# Reshaping a nanobody against an archaeal winged helix protein

A tryptophan stands out from one helix of the target, close to an arginine, a lysine and a neighbouring helix bearing histidines and an isoleucine. This patch belongs to an ArnR1-like winged helix-turn-helix domain-containing protein from a Nitrososphaerota archaeon, and the binder facing it is a 116-residue nanobody.

Target sequence: MENMIKNSLIFGNKTGTNKKFKPSLEVLVRLARVLIENQSVLKTHLHIASRVKWSSFACYLTWLTENRIVQCNGLDETYALTKNGRNAFTFLLKFNDIVRTSEHYLCA

Starting nanobody: QVQLVESGGGLVQPGGRLRLSCAASGFTFRLYAAQWYRQSPGTERELVAAISPAGDFTDYGDSVKGRFTISRDNAKTTVYLEMNSLKPEDTATYYCSAFPVSTRYWGRGTQVTVSS

Here is the predicted structure of the unmutated complex.
Amino acid sequence: MENMIKNSLIFGNKTGTNKKFKPSLEVLVRLARVLIENQSVLKTHLHIASRVKWSSFACYLTWLTENRIVQCNGLDETYALTKNGRNAFTFLLKFNDIVRTSEHYLCA
Amino acid sequence: QVQLVESGGGLVQPGGRLRLSCAASGFTFRLYAAQWYRQSPGTERELVAAISPAGDFTDYGDSVKGRFTISRDNAKTTVYLEMNSLKPEDTATYYCSAFPVSTRYWGRGTQVTVSS
Repeated sequence: MENMIKNSLIFGNKTGTNKKFKPSLEVLVRLARVLIENQSVLKTHLHIASRVKWSSFACYLTWLTENRIVQCNGLDETYALTKNGRNAFTFLLKFNDIVRTSEHYLCA
Repeated sequence: QVQLVESGGGLVQPGGRLRLSCAASGFTFRLYAAQWYRQSPGTERELVAAISPAGDFTDYGDSVKGRFTISRDNAKTTVYLEMNSLKPEDTATYYCSAFPVSTRYWGRGTQVTVSS
């Protein structure tokens, strides 16, 4: 898969992913909620949940896969969290919930 | 029973227009995202357009962006695909799909043929 990694880099430069990819935490939280709540999730459902354009979503999906956060069932294009991904996203959602609750009550 | 029924396909000349409809029944339509897919013989199904349950987020395949518009009417439980500036490359069977998370429902498809 080294050729695929090299081709992905070249492909990214040619397909409008010209800049280094930095995932948005807001998008990751939206994806994490869906992936934690469901055993498997269709690719197109993840796209809709992300609320970003398909081309940007493709970058998120590649990033999630390469960092071993998700794995793909090739038969039906569904995605599920890996063990490491579930740990990471559970941690992310816990902190996001803490932040959201603090904003509700405002700092005295 | 979940049903998705496409209509509005047909034969049209290049540069023409068509409007596809997908009537949904047997489920709470407003809670589901919907998509249009297409497939030509010998190819895999390709996503054409997608729309969120509330209709406030849409996206399109690169080959149809600017020419096709997806919309929905949740009161009529219907998804639409407005197709303009049609090309021979748009010739395919068009399928409506709906799903909440991991279970995909498909219609039977409607044929669109673009030729002179």

Every structure and binding change here is a computational prediction, not an observation. Numbering runs sequentially along each chain and follows no antibody scheme. Each trial alters the baseline, the best design so far, in its binding loops, CDR1 to CDR3.

## Trial 1

The binder's aspartate 56 goes to alanine and valine 101 to phenylalanine. Asp56, in CDR2, forms a salt bridge with target Arg51. Val101, in CDR3, rests against target Asn38, Val41 and His45 and pairs backbones with Leu42.

Predicted affinity following these swaps turns out far lower, and no reliable complex emerges. A lost charge pair, an oversized ring or both could be responsible.

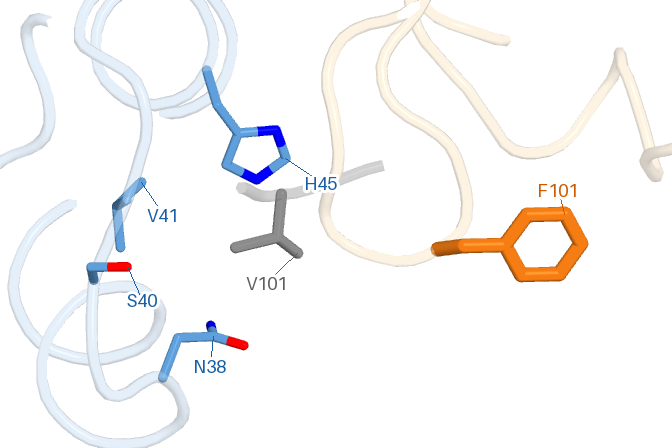
Valine 101 to phenylalanine, overlaid on the earlier pose, with the old side chain gray, the new one orange and target Asn38, Ser40, Val41 and His45 blue. Dashes in these pictures mark polar contacts in a single prediction; the text counts only contacts that most of the models share.

## Trial 2

In CDR3, phenylalanine 99 goes to serine and arginine 104 to glutamine. Phe99 lies against target Leu42, Thr44 and His45, while Arg104 only grazes Leu42 and Thr44.

With these swaps, the binder is predicted to hold the target more firmly, and it becomes the baseline. Both new residues touch and hydrogen-bond to target Thr44, and Gln104 also meets Leu42. Target His45 loses its bond to binder Pro100's backbone and its packing with Val101. Polar partners plausibly suit the threonine hydroxyl, though neither swap can be credited alone.

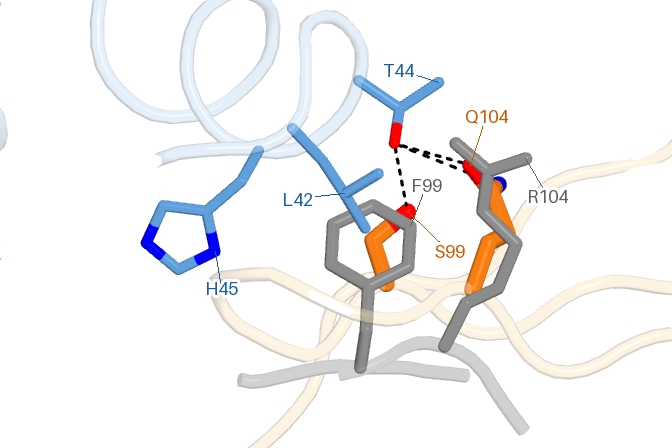
Phenylalanine 99 to serine and arginine 104 to glutamine, with target Leu42, Thr44 and His45.

## Trial 3

Serine 52, a CDR2 residue that brushes target Ile48, goes to leucine.

Computationally, this binder compares very unfavorably with the baseline. It finds no convincing docked arrangement, perhaps because a branched side chain needs more room than the site offers.

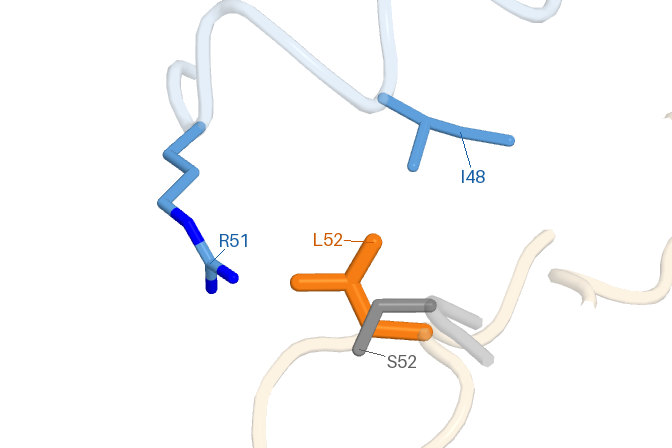
Serine 52 to leucine, beside target Ile48 and Arg51.

## Trial 4

The binder's serine 99 goes to alanine, removing the hydroxyl from a residue that hydrogen-bonds to target Thr44.

With alanine in place, the modelled binder underperforms the baseline. Ala99 only skims target Thr44 and His45, and binder Gln104 also lets go of Thr44, although Val101 regains His45. In this version of the loop, serine seems to organize the contacts around the threonine.

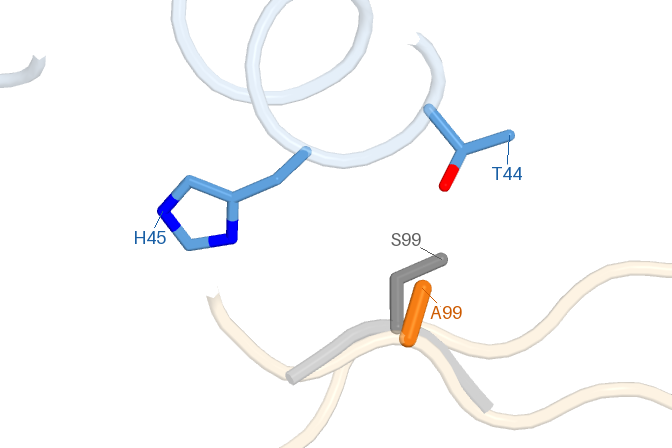
Serine 99 to alanine, beside target Thr44 and His45.

## Trial 5

The binder's serine 52, at the edge of target Ile48, goes to methionine, which is long but flexible.

The swap pushes predicted binding sharply downward, leaving no trustworthy complex. Since leucine fares similarly, the likely trouble is hydrophobic bulk, branched or not.

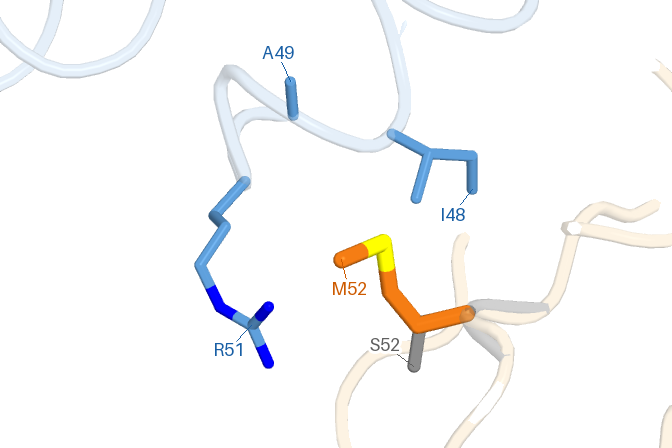
Serine 52 to methionine, overlaid on the earlier pose near target Ile48, Ala49 and Arg51.

## Trial 6

In CDR3, serine 102 goes to leucine and threonine 103 to valine. Both original residues graze target Leu42, and Ser102 also skims Ser40 and Thr78.

Predicted affinity turns out essentially unchanged, so the baseline stays. Leu102 settles against target Ser40, Val103 remains peripheral, and binder Ser99 gains a backbone hydrogen bond to target His45. These positions may be too exposed to reward greasier side chains.

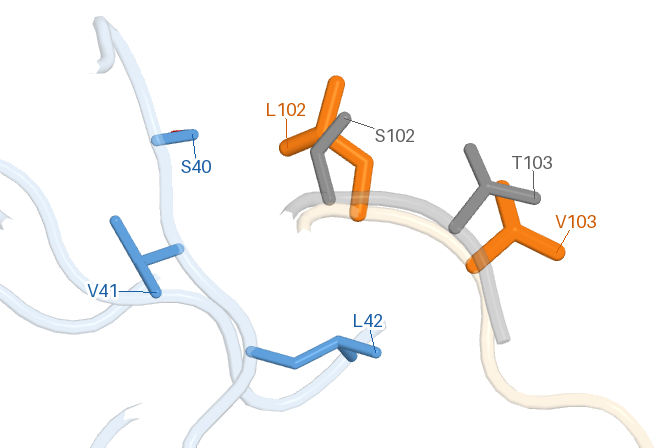
Serine 102 to leucine and threonine 103 to valine, with target Ser40, Val41 and Leu42.

## Trial 7

Phenylalanine 57 goes to tyrosine. This CDR2 ring nestles against target Ile48, Arg51 and Val52.

With tyrosine, the binder is expected to hold the target less firmly. Tyr57 still leans on Ile48 and Arg51 but trades packing on Val52 for a hydrogen bond to its backbone. Binder Ser99 also gains a backbone bond to target His45. New hydrogen bonds may not repay the cost of stripping water from a hydroxyl.

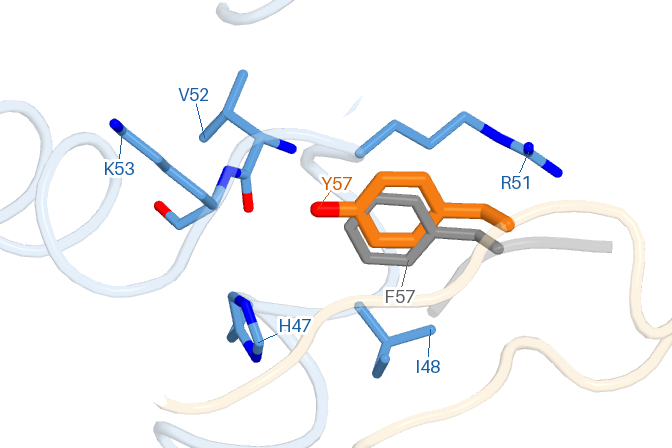
Phenylalanine 57 to tyrosine, among target His47, Ile48, Arg51, Val52 and Lys53.

## Trial 8

The binder's phenylalanine 57 goes to glutamate, putting a negative charge where the ring meets target Ile48, Arg51 and Val52.

Computationally, this variant binds far less favorably than the baseline, with no dependable placement. Although arginine is positive, the patch probably calls for a broad nonpolar surface more than a countercharge.

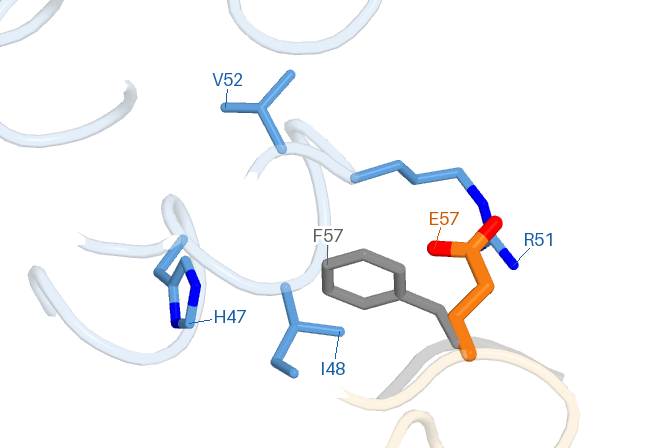
Phenylalanine 57 to glutamate, overlaid on the earlier pose near target His47, Ile48, Arg51 and Val52.

## Trial 9

In CDR2, aspartate 59 goes to leucine. Asp59 sits against target His47 and Lys53 and hydrogen-bonds to His47 and the backbone of Trp54.

With leucine in place, the modelled binder badly underperforms the baseline, and its position is uncertain. Leucine has roughly aspartate's shape but no hydrogen-bonding side chain, which suggests that the carboxylate matters.

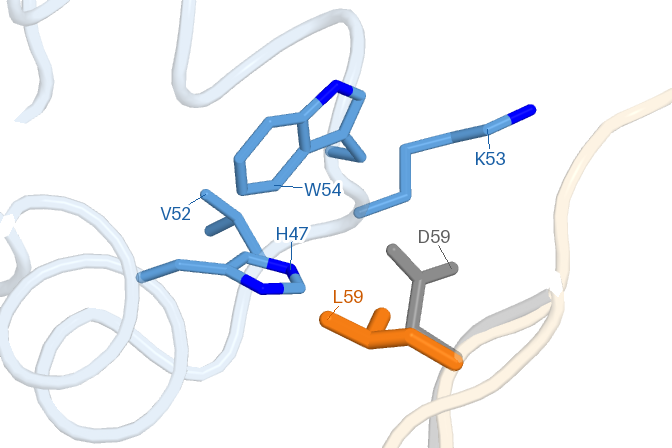
Aspartate 59 to leucine, overlaid on the earlier pose near target His47, Val52, Lys53 and Trp54.

## Trial 10

The binder's aspartate 56 goes to tryptophan and serine 102 to leucine. Asp56 pairs with target Arg51, while Ser102 skims Ser40, Leu42 and Thr78.

Together they push predicted binding steeply downward, with no credible complex. Leu102 is tolerated in trial 6, so suspicion falls on exchanging the salt bridge for a bulky ring.

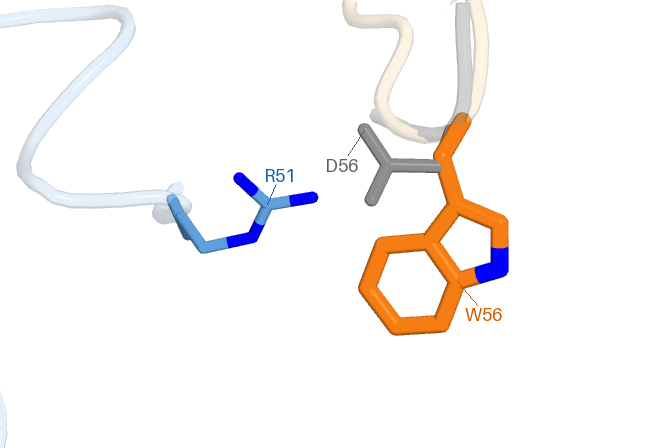
Aspartate 56 to tryptophan, overlaid on the earlier pose near target Arg51.

## Trial 11

The binder's aspartate 59 goes to alanine and serine 102 to tyrosine. Asp59 bonds to target His47 and Trp54, whereas Ser102 lies loosely by Ser40, Leu42 and Thr78.

Computed affinity turns out much lower, and the new contacts cannot be read reliably. Losing the aspartate's hydrogen bonds would fit trial 9, but the large tyrosine may contribute.

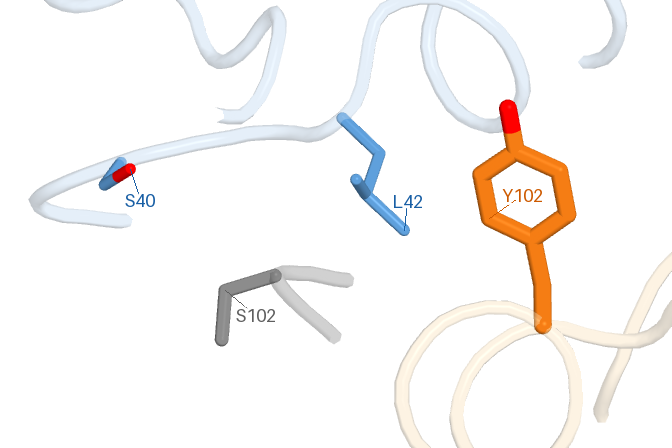
Serine 102 to tyrosine, overlaid on the earlier pose near target Ser40 and Leu42.

## Trial 12

The binder's phenylalanine 57 goes to leucine and serine 99 to glycine. Phe57 covers target Ile48, Arg51 and Val52, and Ser99 bonds to Thr44.

With both swaps, the binder is predicted to hold the target far less firmly, without a well-defined fit. Reduced nonpolar coverage and a floppier CDR3 are both plausible causes.

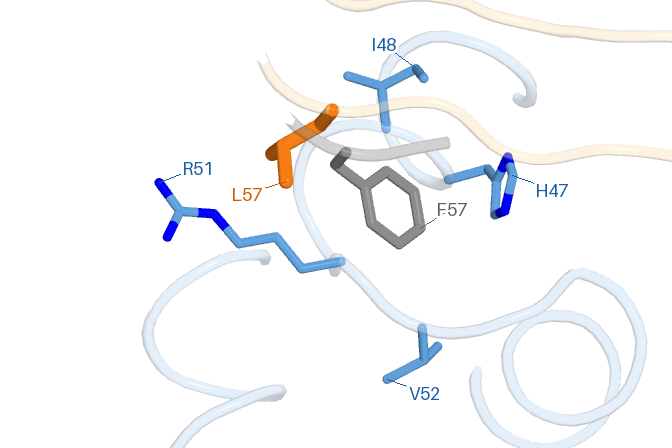
Phenylalanine 57 to leucine, with target His47, Ile48, Arg51 and Val52.

## Trial 13

Isoleucine 51, a CDR2 residue that scarcely reaches target Ile48, goes to tyrosine.

Computationally, this binder compares unfavorably with the baseline. Tyr51 engages the target no further, yet CDR3 changes: Ser99 and Gln104 lose packing on target Thr44, Gln104 loses its hydrogen bond there, and Val101 regains His45. The ring may act indirectly, by altering how the nanobody sits.

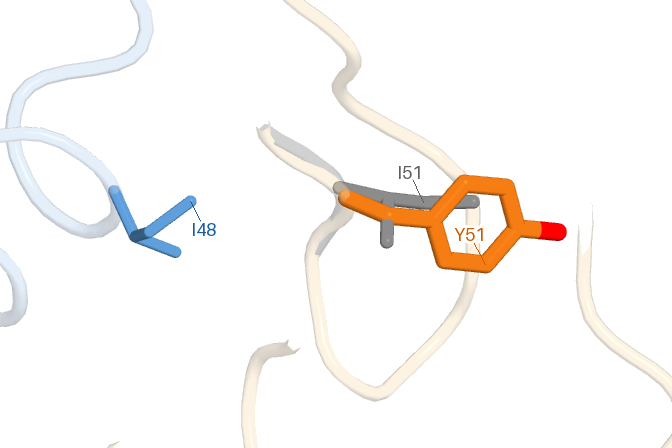
Isoleucine 51 to tyrosine, near target Ile48.

## Trial 14

The binder's alanine 33 goes to serine and aspartate 59 to glutamate. Ala33, in CDR1, rests on target Ile48, and Asp59 bonds to His47 and Trp54.

With these in place, the modelled binder falls far short of the baseline and docks unconvincingly. Glutamate keeps the charge but may overreach, or serine's hydroxyl may suit the isoleucine poorly.

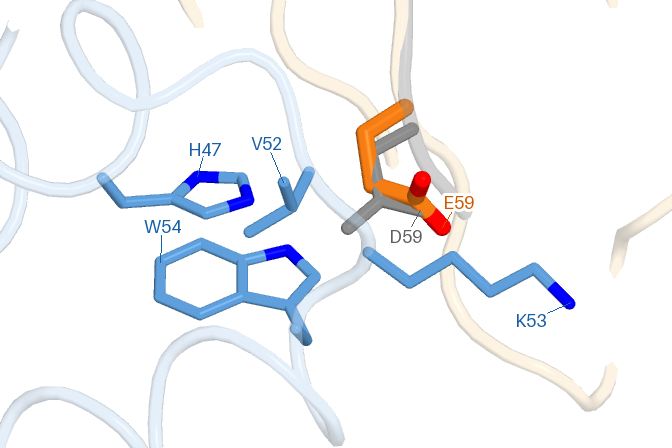
Aspartate 59 to glutamate, with target His47, Val52, Lys53 and Trp54.

## Trial 15

In CDR3, proline 100 goes to arginine. The proline makes only glancing contact with target Leu42 and His45.

This swap pushes predicted binding strongly upward and joins the baseline. Arg100 itself merely brushes His45, but binder Val101 gains a backbone hydrogen bond to that histidine. Packing is lost between binder Ser99, Val101 and Gln104 and target Thr44, Val41 and Leu42, respectively. Removing proline's constraint may let the backbone settle better, though the contacts alone do not explain so large a gain.

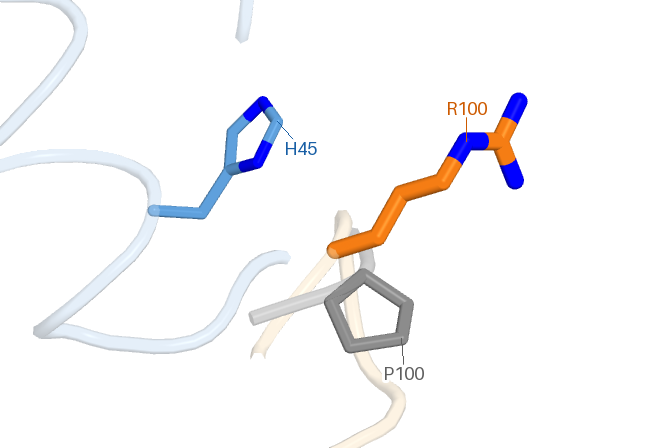
Proline 100 to arginine, beside target His45.

## Trial 16

The binder's serine 102, lightly touching target Ser40, Leu42 and Thr78, goes to alanine.

Predicted affinity turns out about the same, and serine stays. Ala102 still grazes Ser40 and Leu42, so the hydroxyl appears to contribute little.

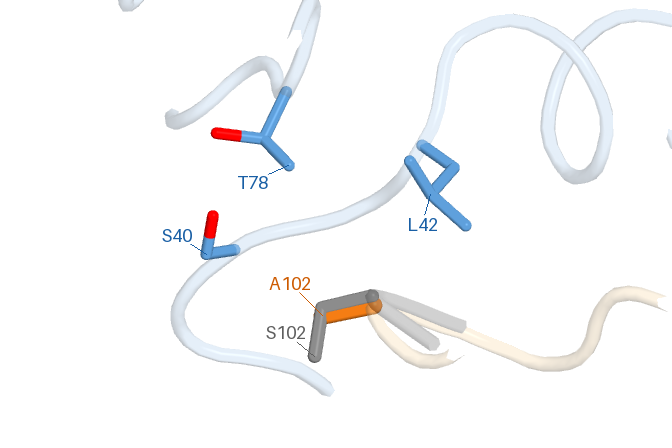
Serine 102 to alanine, with target Ser40, Leu42 and Thr78.

## Trial 17

The binder's aspartate 56, the salt-bridge partner of target Arg51, goes to asparagine.

With asparagine, the binder is predicted to hold the target less firmly. Asn56 makes no lasting contact with it. The side chains are similar in size, which points to charge as the useful feature.

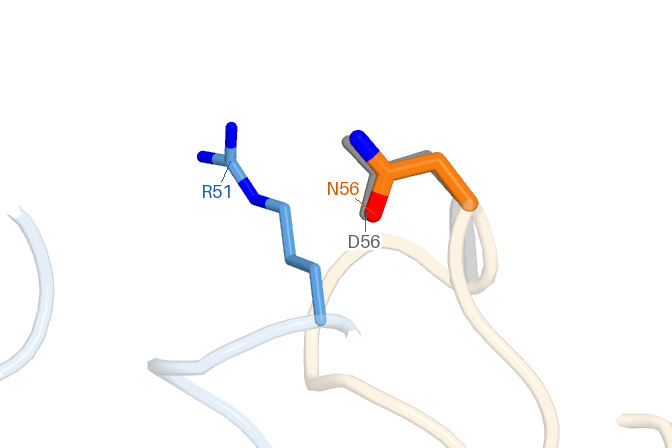
Aspartate 56 to asparagine, beside target Arg51.

## Trial 18

In CDR2, isoleucine 51 goes to histidine and phenylalanine 57 to glycine. Ile51 hardly meets target Ile48, while Phe57 spreads across Ile48, Arg51 and Val52.

Computationally, this variant binds much less favorably than the baseline and yields no reliable structure. Deleting the ring is a likely cause, although the histidine may add to the damage.

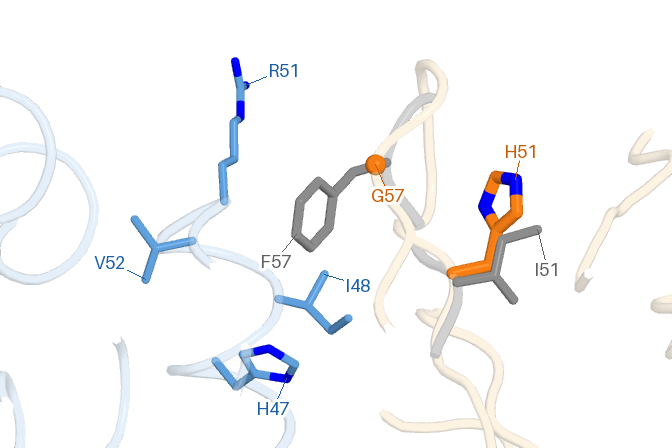
Phenylalanine 57 to glycine and isoleucine 51 to histidine, with target His47, Ile48, Arg51 and Val52.

## Trial 19

The binder's serine 99 again goes to alanine, now beside Arg100. The serine hydrogen-bonds to target Thr44.

With alanine in place, the modelled binder roughly matches the baseline, which is kept. Ala99 only skims target Leu42, Thr44 and His45. The same swap is costly in trial 4, so the hydroxyl's value apparently depends on the surrounding loop.

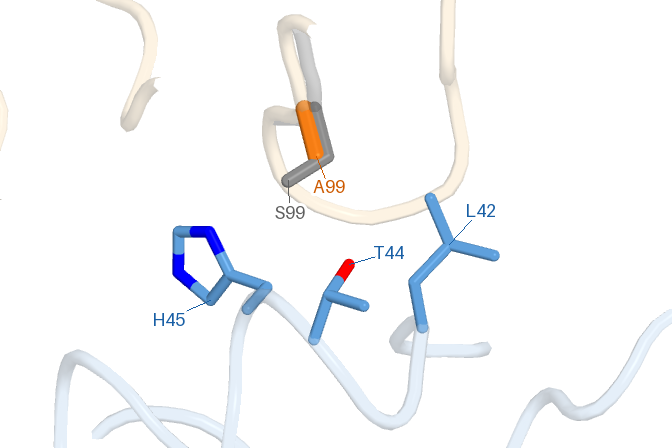
Serine 99 to alanine, with target Leu42, Thr44 and His45.

## What this target wants

The best design comes from trial 15 and is predicted to bind far better than the start. It carries phenylalanine 99 to serine, proline 100 to arginine and arginine 104 to glutamine.

Final nanobody: QVQLVESGGGLVQPGGRLRLSCAASGFTFRLYAAQWYRQSPGTERELVAAISPAGDFTDYGDSVKGRFTISRDNAKTTVYLEMNSLKPEDTATYYCSASRVSTQYWGRGTQVTVSS

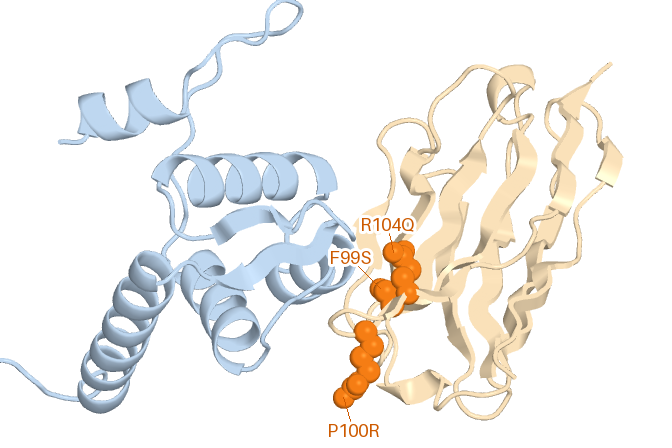
The whole final complex, with the target pale blue, the binder pale orange and the changed side chains as orange spheres.

The predictions favor keeping CDR2 intact: a negative charge at 56 for target Arg51, phenylalanine at 57 over Ile48, Arg51 and Val52, and aspartate at 59 for His47 and the Trp54 backbone. Around these, binder Ala33, Gln35 and framework Leu47 rest on target Ile48, Thr44 and Trp54, respectively, though none is tested alone.

In CDR3, they favor a small residue at 99 together with glutamine at 104, and arginine over proline at 100, with Val101's backbone bonding to target Leu42 and His45. Binder positions 102 and 103 tolerate modest swaps without benefit. The predictions argue against bulk at binder positions 51 and 52, a hydroxyl or negative charge at 57, and losing either interface aspartate in CDR2.